The site on this target, a co-chaperone DjlA N-terminal domain-containing protein from Phascolarctobacterium succinatutens, poses a problem of mixed chemistry. A binder must cover a largely nonpolar helical surface while accommodating the charged side chains, mostly acidic, around it. The starting design, a 64-residue minibinder, approaches mainly with its second and third helices. All structures and binding outcomes here are computed predictions, not measurements.

Target sequence: MVNISEIYPNEAERVMFLRGLIRLAKADGVLEPEEVVFFDAAVQGLGVSVTVGAELRQILLDDIFTSPYLEMQFAKPAQGLFFVREAMLLCYADGEYSEEEQLEILSIATELNIPLKKIEEIESWVKAGVVWREAGDQLLEL

Starting binder sequence: MTKKARVFDVAMKHYKKYGRKPSSEAKAELYQLVLDVLKDPENDTVESNMDAFQFLRWFLFRYL

Predicted structure:
């Protein structure tokens, strides 16, 4: 399993990851309370400074019409690919992967200059993992 | 006990209580318990926190 500290060695990349989480959480115009708590855990878990974390948290809570646009960029292609894979995993883990979330991930991936073919490969891998998990459960006849 | 191990314990107890596809409220409960672990000043290093958060991410995909 890729270690987050190795892929995002600097706070700048970890902050960029948090910006992406904000975009996903607000993609359908509805911010659920659990998404706020998950964001707080992510700020703490990624070792982002209290001041920067608080600024990002304010953006998360801002009215969608007054929120700044959170442009995404990473210095290394692997860092952008890692974000897209993790974003898809988080959305699928909830059991709901809304059209709004799909469009937002595609928008972010485009900003990161990720080729559509690579986006499709990552999504296929994520979907295969869900299928594998569900098939394993069905073997138990629960 | 490492923060990762504490998150593992919290996550397994949550899974035993709620199973797969927990409600929004149950998920918030899990995330708050994990946040409490991450905020504990004991073993409060970037590496320890990231390791524990990475486990939470894996748990969500693998079990929920």
């Amino acid at each position: 399993m890729v270690n987050i500290s190795e892929i995002y060695p600097n706070e700048a990349e970890r902050v960029m990851f948090l910006r992406g989480l904000i975009r996903l959480a607000k993609a359908d115009g509805v911010l659920e309370p659990e998404e706020v708590v998950f964001f707080d855990a992510a700020v703490q878990g990624l070792g982002v400074s209290v001041t920067v974390g608080a600024e990002l948290r304010q953006i998360l809570l801002d009215d969608i019409f007054t929120s700044p646009y959170l442009e995404m960029q990473f210095a290394k292609p692997a860092q952008g690919l890692f974000f897209v894979r993790e974003a898809m995993l988080l959305c699928y883990a909830d059991g709901e992967y809304s059209e709004e979330e799909q469009l937002e991930i595609l928008s972010i991936a485009t900003e990161l200059n990720i080729p559509l073919k690579k986006i499709e490969e990552i999504e296929s891998w994520v979907k295969a993992g869900v299928v594998w998990r569900e098939a394993g459960d069905q073997l138990l006849e629960l | 006990m490492t923060k990762k191990a504490r998150v593992f314990d919290v996550a397994m107890k949550h899974y035993k209580k709620y199973g797969r596809k927990p409600s929004s409220e149950a998920k918030a409960e899990l995330y708050q318990l994990v946040l409490d672990v991450l905020k504990d000043p004991e073993n409060d290093t970037v590496e320890s926190n990231m390791d524990a958060f990475q486990f939470l991410r894996w748990f969500l995909f693998r079990y929920l």

Every edit is in the binder, and each candidate is compared with the template, the best design up to that point.

## Candidate 1: K27E, L38I

In the second helix, binder K27 lies against target E34 and forms a salt bridge with D94, while binder L38 rests on target A41, Q44 and G45. K27E and L38I in the binder are predicted to weaken binding greatly. No reliable pose emerges, and the template stays. A carboxylate beside acidic residues and a β-branched side chain on a shallow surface are both plausible liabilities.

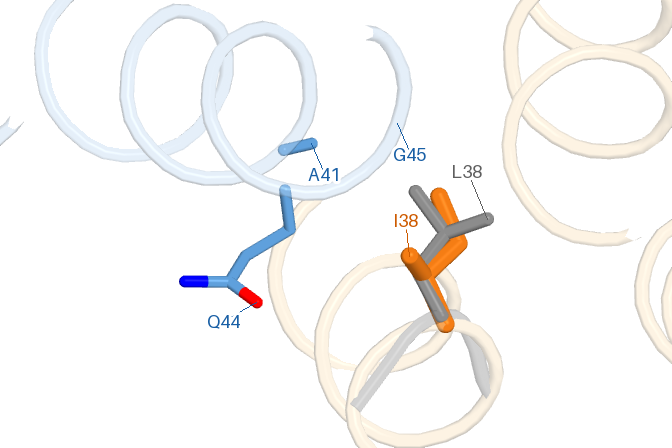
L38I near target A41, Q44 and G45, with the old side chain gray, the new one orange and target residues blue. Here and below, any dashes link polar atoms that lie close in one sampled model; only those that persist from model to model count as bonds in the text.

## Candidate 2: K27R, M50A

Binder K27 pairs with target D94, and binder M50, in the third helix, contacts target I4, S5, R14 and L46. Due to K27R and M50A, the predicted interaction is reinforced, and this becomes the template. R27 lies against target E34, and A50 keeps only the backbone hydrogen bond to target G45. Binder R57 gains target L89 and L90, and binder W58 gains L89, so a slight resettling may offset the lost methionine packing.

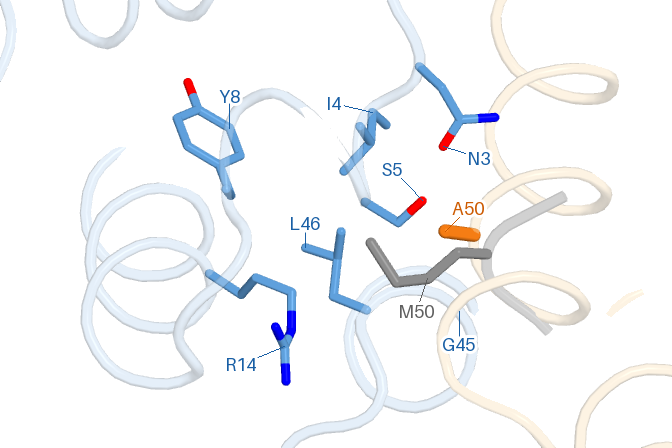
M50A near target I4, S5, R14, G45 and L46.

## Candidate 3: S24D, R27G

Binder S24 hydrogen-bonds to target E34, which binder R27 also contacts. Under S24D and R27G, the modelled interface becomes much weaker, and both edits are dropped. D24 places negative charge near target E32 and E34, while G27 hardly reaches E34. Repulsion at this acidic edge, with the neighboring cation gone, is a likely cause.

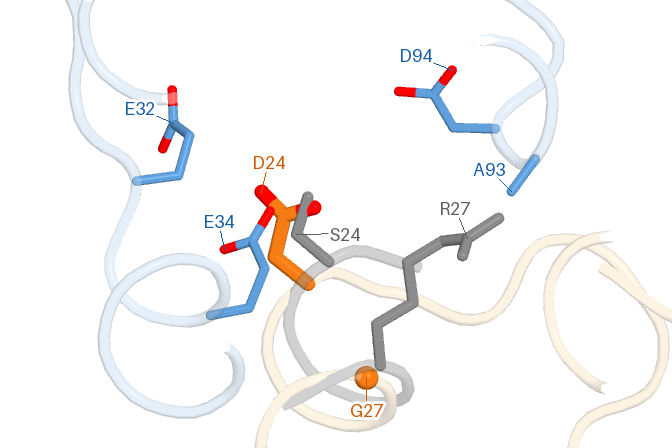
S24D and R27G near target E32, E34, A93 and D94.

## Candidate 4: L38A, W58Y

Binder L38 covers target A41 and Q44, and binder W58 touches target M1 and L89. With L38A and W58Y, predicted binding deteriorates sharply, and the template stands. The complex cannot be placed with confidence. Alanine is probably too short to cover the leucine's patch, although the tyrosine's share of the loss is unknown.

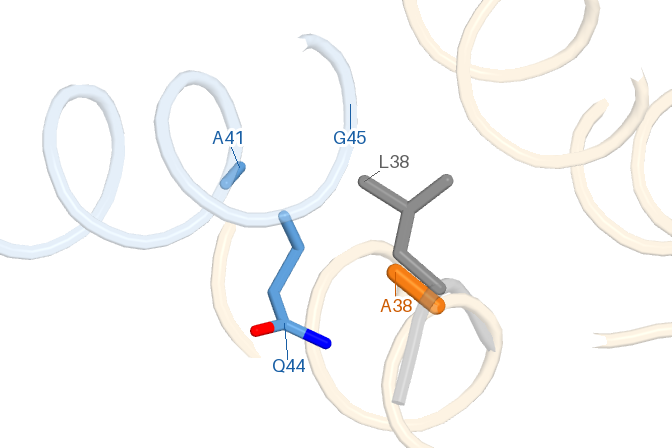
L38A near target A41, Q44 and G45.

## Candidate 5: Y31K, L38Y, K39R

Binder Y31 spreads over target E34, V37 and F38, binder L38 sits on target A41 and Q44, and binder K39 also meets Q44. Y31K, L38Y and K39R in the binder severely weaken predicted binding and are discarded. No dependable pose results. Lysine lacks a flat ring to cover the nonpolar patch, and tyrosine may fit the leucine's site poorly.

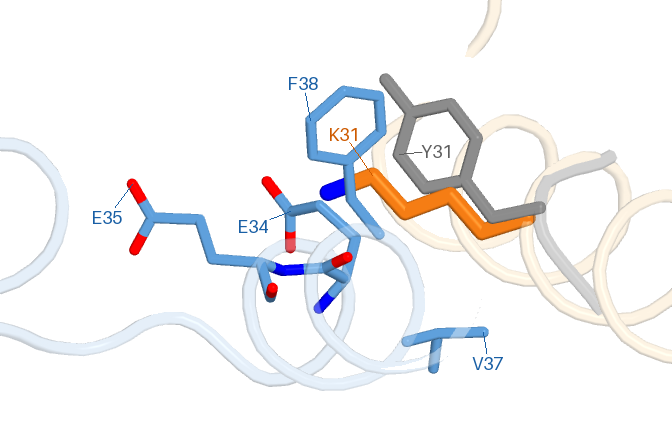
Y31K near target E34, V37 and F38, with the variant laid onto the earlier design's pose.

## Candidate 6: S24D, V46A

Binder S24 bonds to target E34, while binder V46 only grazes target R14, G45, L46 and G47. Due to S24D and V46A, the computed interaction is badly undermined, leaving the template unchanged. D24 again sits near target E32 and E34, A46 just brushes target G45, and binder R27 and R57 lose packing. Since candidate 3 shares S24D, charge repulsion is the leading suspect.

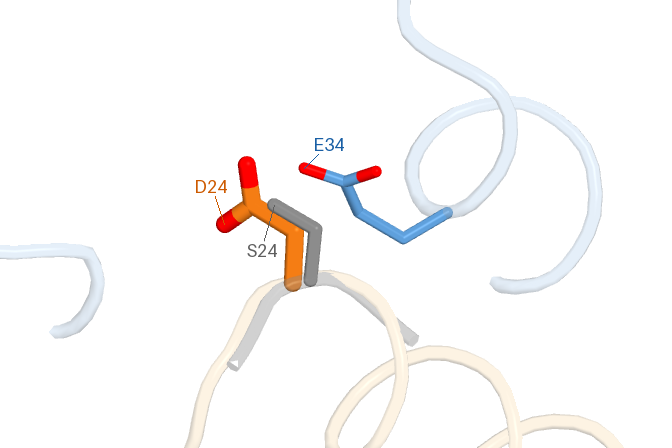
S24D beside target E34.

## Candidate 7: F61Y, L64F

Binder F61 contacts target L89, V126, G129 and V130, and its backbone bonds to target R133. The terminal binder residue, L64, skims target A93 and R133. Under F61Y and L64F, the predicted interface becomes stronger, and both edits enter the template. Y61 keeps most of the ring packing and hydrogen-bonds to the backbone of target V126 and V130, while F64 remains peripheral. The hydroxyl may help, but the edits are not separated.

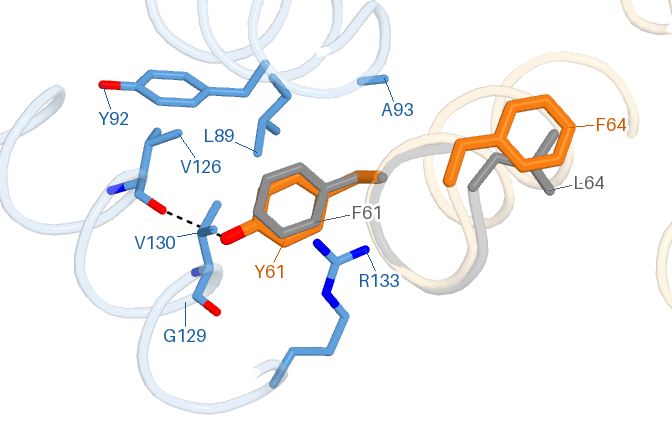
F61Y and L64F near target L89, A93, V126, G129, V130 and R133.

## Candidate 8: D51Y, R57K, R62K

Binder R57 forms a salt bridge with target E86 and lies along L89 and L90, close to the like-charged R85. Binder D51 and R62 lightly touch target N3 and R133, respectively. With D51Y, R57K and R62K, modelled binding deteriorates markedly, and none is kept. K57 retains the salt bridge but leaves both leucines, Y51 stays marginal, and the K62 backbone bonds to target R133. Binder R27 also switches its salt bridge from target D94 to E34. Nonpolar coverage may matter more than charge at position 57.

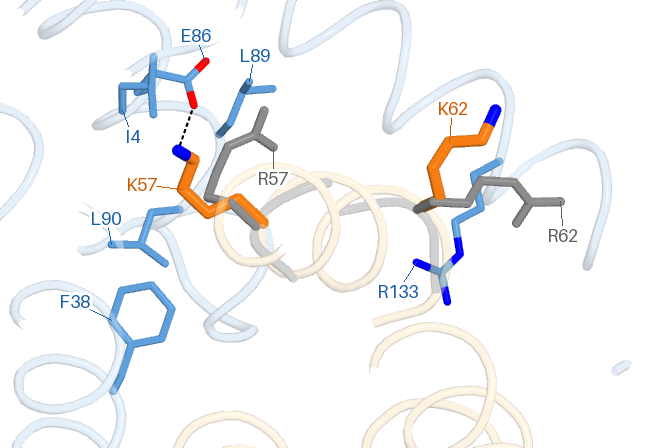
R57K and R62K near target F38, E86, L89, L90 and R133.

## Candidate 9: L38V, E47D, Q54K

Binder L38 meets target A41 and Q44, and binder E47 grazes target S5. Binder Q54 contacts target N3 and I4 and hydrogen-bonds to the backbone of V2 and I4. L38V, E47D and Q54K in the binder greatly weaken computed binding, so the template stays. The binder adopts a different pose, with V38 just reaching target L106 and L116, and neither D47 nor K54 making steady contact. Losing both the leucine and the glutamine amide may unseat it.

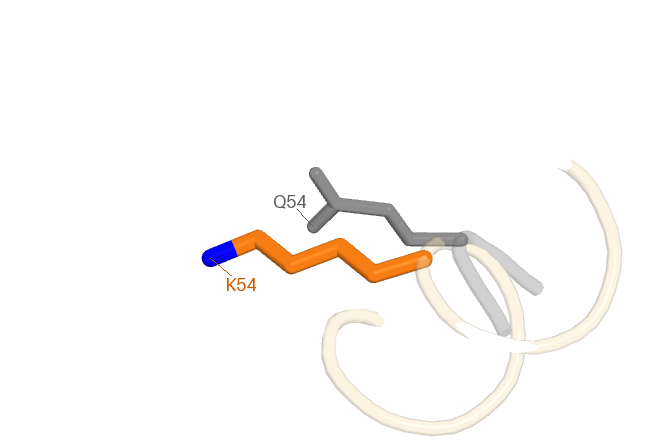
Q54K, with the old binder laid onto the new pose and no target residue close enough to draw.

## Candidate 10: D51E, W58F

Binder D51 skims target N3, and binder W58 lies against target M1, L89 and W125. Due to D51E and W58F, the predicted interaction is undermined, and the pair is set aside. E51 has no steady partner, and F58 only brushes target M1. Although binder R27 and Y61 gain contacts, binder Q54 loses its hydrogen bonds to the target's N-terminal backbone, which may explain the decline.

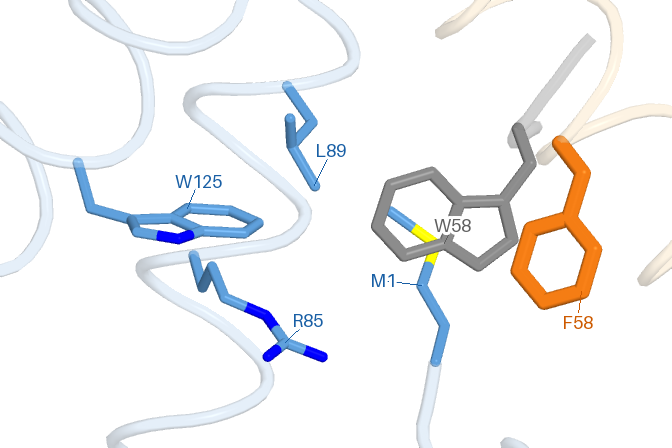
W58F near target M1, R85, L89 and W125.

## Candidate 11: S24P, Y31L, L38Y

Along the second helix, binder S24 bonds to target E34, binder Y31 covers target E34, V37 and F38, and binder L38 meets target A41 and Q44. Under S24P, Y31L and L38Y, the modelled interface becomes far weaker, and the template is retained. No convincing pose is found. Proline removes the hydroxyl and leucine the ring, so several anchors probably fail together.

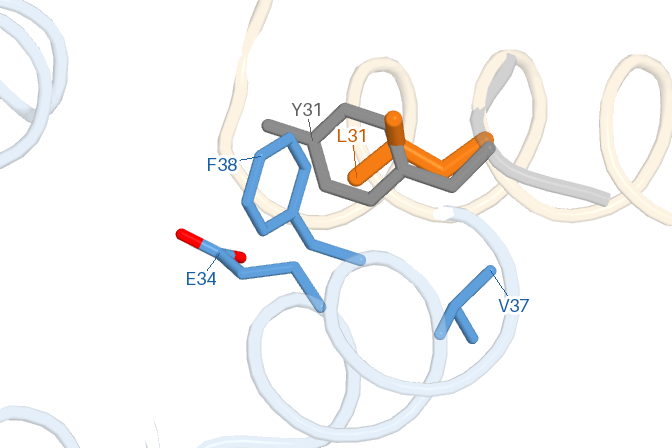
Y31L near target E34, V37 and F38.

## Candidate 12: S24H, Q32K

Binder S24 hydrogen-bonds to target E34, and binder Q32 is at the fringe of target V37. With S24H and Q32K, predicted binding deteriorates severely, and neither is carried forward. The pose changes, bringing H24 just within reach of target E100 and K32 against target E99. Histidine may be too bulky for the serine's place, and the added cation may favor another acidic patch.

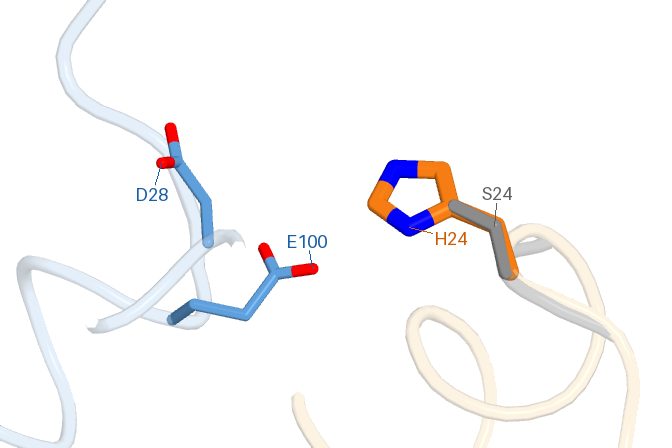
S24H near target D28 and E100, with the old binder laid onto the new pose.

## Candidate 13: A50M, R57L, W58E

Binder A50 touches target S5 and bonds to G45 through the backbone. Binder R57 engages target E86, L89 and L90, and binder W58 contacts target M1, L89 and W125. A50M, R57L and W58E in the binder strengthen predicted binding, giving a new template.

M50 recovers target I4, R14 and L46, L57 sits on target F38 and L90, and E58 keeps only target M1. Binder N49 gains a hydrogen bond to the backbone of target Q44, while binder Y61 loses its bonds to target V126 and V130. Nonpolar packing and relief of repulsion from target R85 plausibly outweigh the lost salt bridge. Methionine cannot be credited alone, since its removal also accompanies a predicted gain in candidate 2.

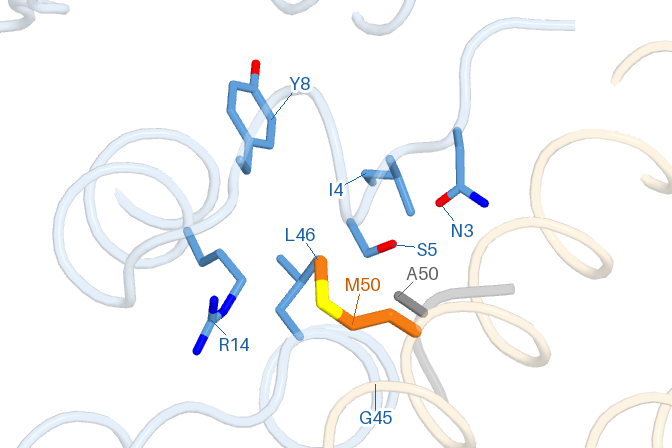
A50M near target I4, S5, R14, G45 and L46.

## Candidate 14: L38N, K39E, E58M

Binder L38 covers target A41, Q44 and G45, while binder K39 and E58 touch target Q44 and M1, respectively. Due to L38N, K39E and E58M, the computed interaction is heavily undermined, and the template stands. N38 holds only target Q44, E39 scarcely reaches it, and M58 keeps target M1. Binder N49 loses its hydrogen bond. A small polar amide probably replaces leucine poorly over this alanine and glycine surface.

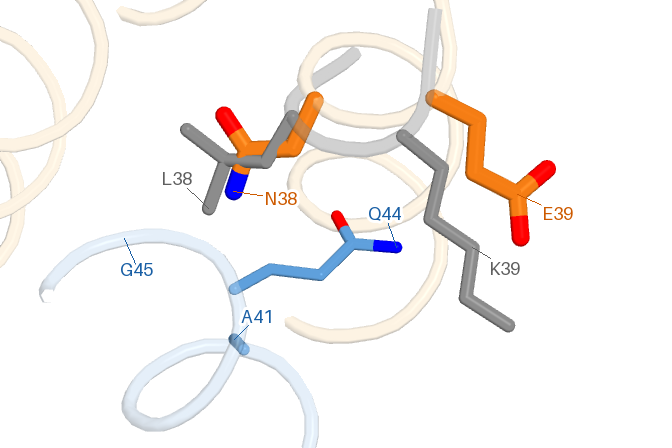
L38N and K39E near target A41, Q44 and G45.

## Candidate 15: R27K, E58W, Y61F

Binder R27 contacts target E34, forms a salt bridge with D94 and bonds to the backbone of A93 and D94. Binder E58 touches target M1, and binder Y61 now bonds to target E86 and lies on L89 and L90. Under R27K, E58W and Y61F, the predicted interface becomes neither appreciably stronger nor weaker, so the template stays. K27 preserves the salt bridge, W58 only grazes target M1, and F61 covers target L89, G129 and V130. The tyrosine hydroxyl appears dispensable in this setting.

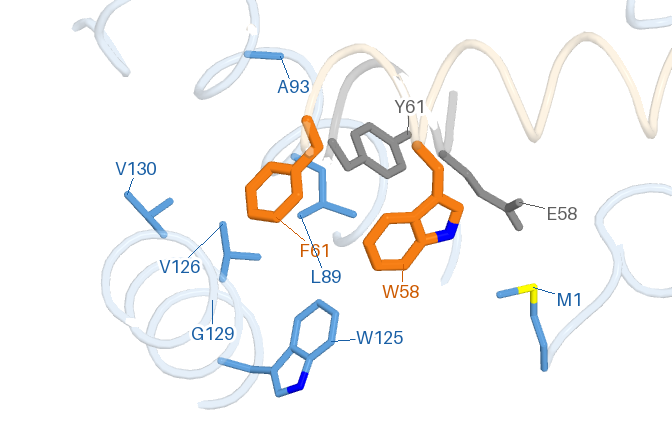
Y61F and E58W near target M1, L89, W125, G129 and V130.

## Candidate 16: A28V, Q32E, Y61W

Binder A28 meets target E34, binder Q32 skims target V37, and binder Y61 engages target E86, L89 and L90. With A28V, Q32E and Y61W, modelled binding holds roughly steady, and the edits are not adopted. V28 adds target P33, E32 of the binder settles on target V37, and W61 spans target L89, V126, G129 and V130. This end of the site seems to accept several aromatic rings without rewarding extra bulk.

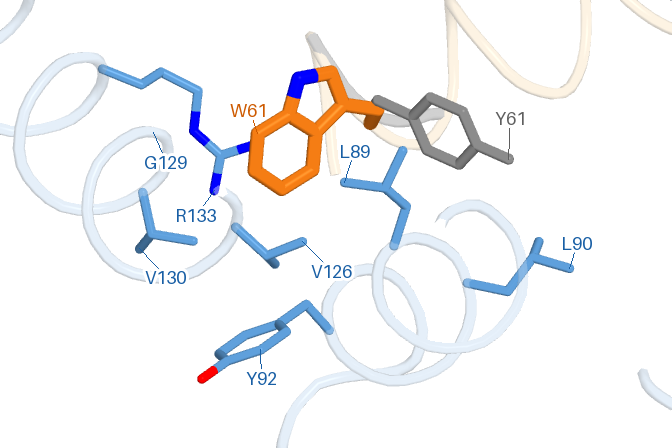
Y61W near target L89, L90, V126, G129, V130 and R133.

## Candidate 17: R27K, K39N

Binder R27 pairs with target D94, and binder K39 rests against target Q44. R27K and K39N in the binder leave predicted binding about as it is, with no change of template. K27 keeps the salt bridge, and N39 hydrogen-bonds to target Q44. Either cation apparently serves at position 27, whereas position 39 seems not to need a charge.

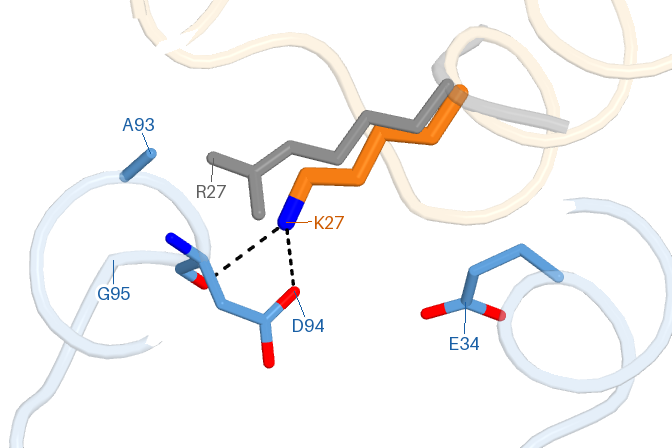
R27K near target E34, A93, D94 and G95.

## Candidate 18: R27Y, L38T, K39H

Binder R27 forms the salt bridge with target D94, binder L38 covers target A41, Q44 and G45, and binder K39 meets Q44. Due to R27Y, L38T and K39H, the modelled interaction is strongly undermined, and all are dropped. Y27 still touches target E34 and D94 but cannot form a salt bridge. T38 exchanges packing for a hydrogen bond to target Q44, which H39 hardly reaches. Loss of both the cation and the leucine is the likely cost.

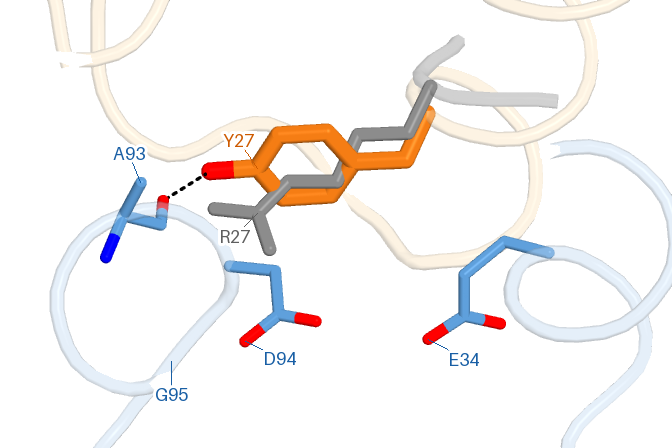
R27Y near target E34, A93, D94 and G95.

## Candidate 19: Q32D, L60I

Binder Q32 grazes target V37, and binder L60 lightly touches target F38, L90 and A93. Under Q32D and L60I, the predicted interface keeps about the same strength, and the template stays. D32 contacts target V37, and I60 sits more firmly on target F38 and L90. These gains may be cancelled as binder L56 leaves target F38 and binder S24 and Y61 lose their hydrogen bonds to target E34 and E86.

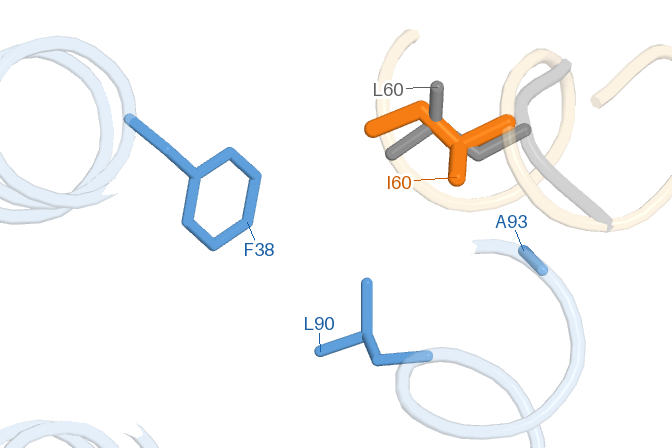
L60I near target F38, L90 and A93.

## What the target favors

The best design is candidate 13, which differs from the start by K27R, R57L, W58E, F61Y and L64F. Its modelled interface is confident, and its predicted binding is far better than that of the starting design.

Final binder sequence: MTKKARVFDVAMKHYKKYGRKPSSEARAELYQLVLDVLKDPENDTVESNMDAFQFLLEFLYRYF

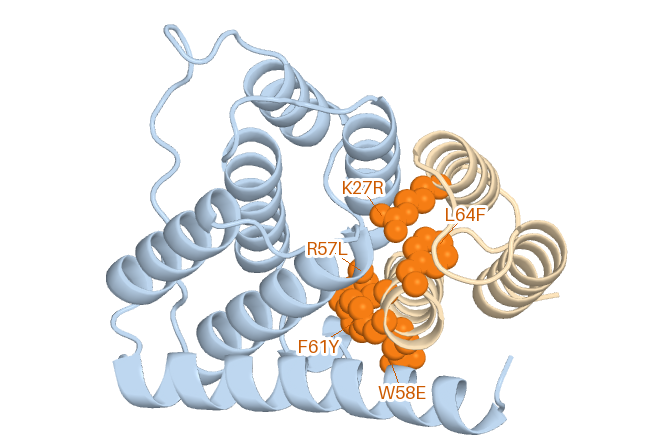
The final complex, with the target pale blue, the binder pale orange and side chains that differ from the start as orange spheres.

The predictions favor a nonpolar center, with binder Y31, L35, L38, F53, L56 and L57 covering the target helix from V37 to G45. Every candidate that replaces binder L38 or Y31 fares far worse, although always alongside other edits. Binder L35, F53 and L56 are never varied, so their role is inferred from contacts alone.

At the acidic edge, the models favor serine at binder position 24, facing target E34, and arginine or lysine at 27, facing target D94. At the target's N-terminus they favor keeping binder Q54 and its hydrogen bonds to the backbone. Binder position 61 suits an aromatic ring over target L89, while positions 28, 32, 39, 50, 58 and 60 each tolerate some substitution.

The predictions argue against acidic residues at binder positions 24 and 27, loss of the ring at 31, any tested replacement of leucine at 38, and giving up nonpolar coverage at 57.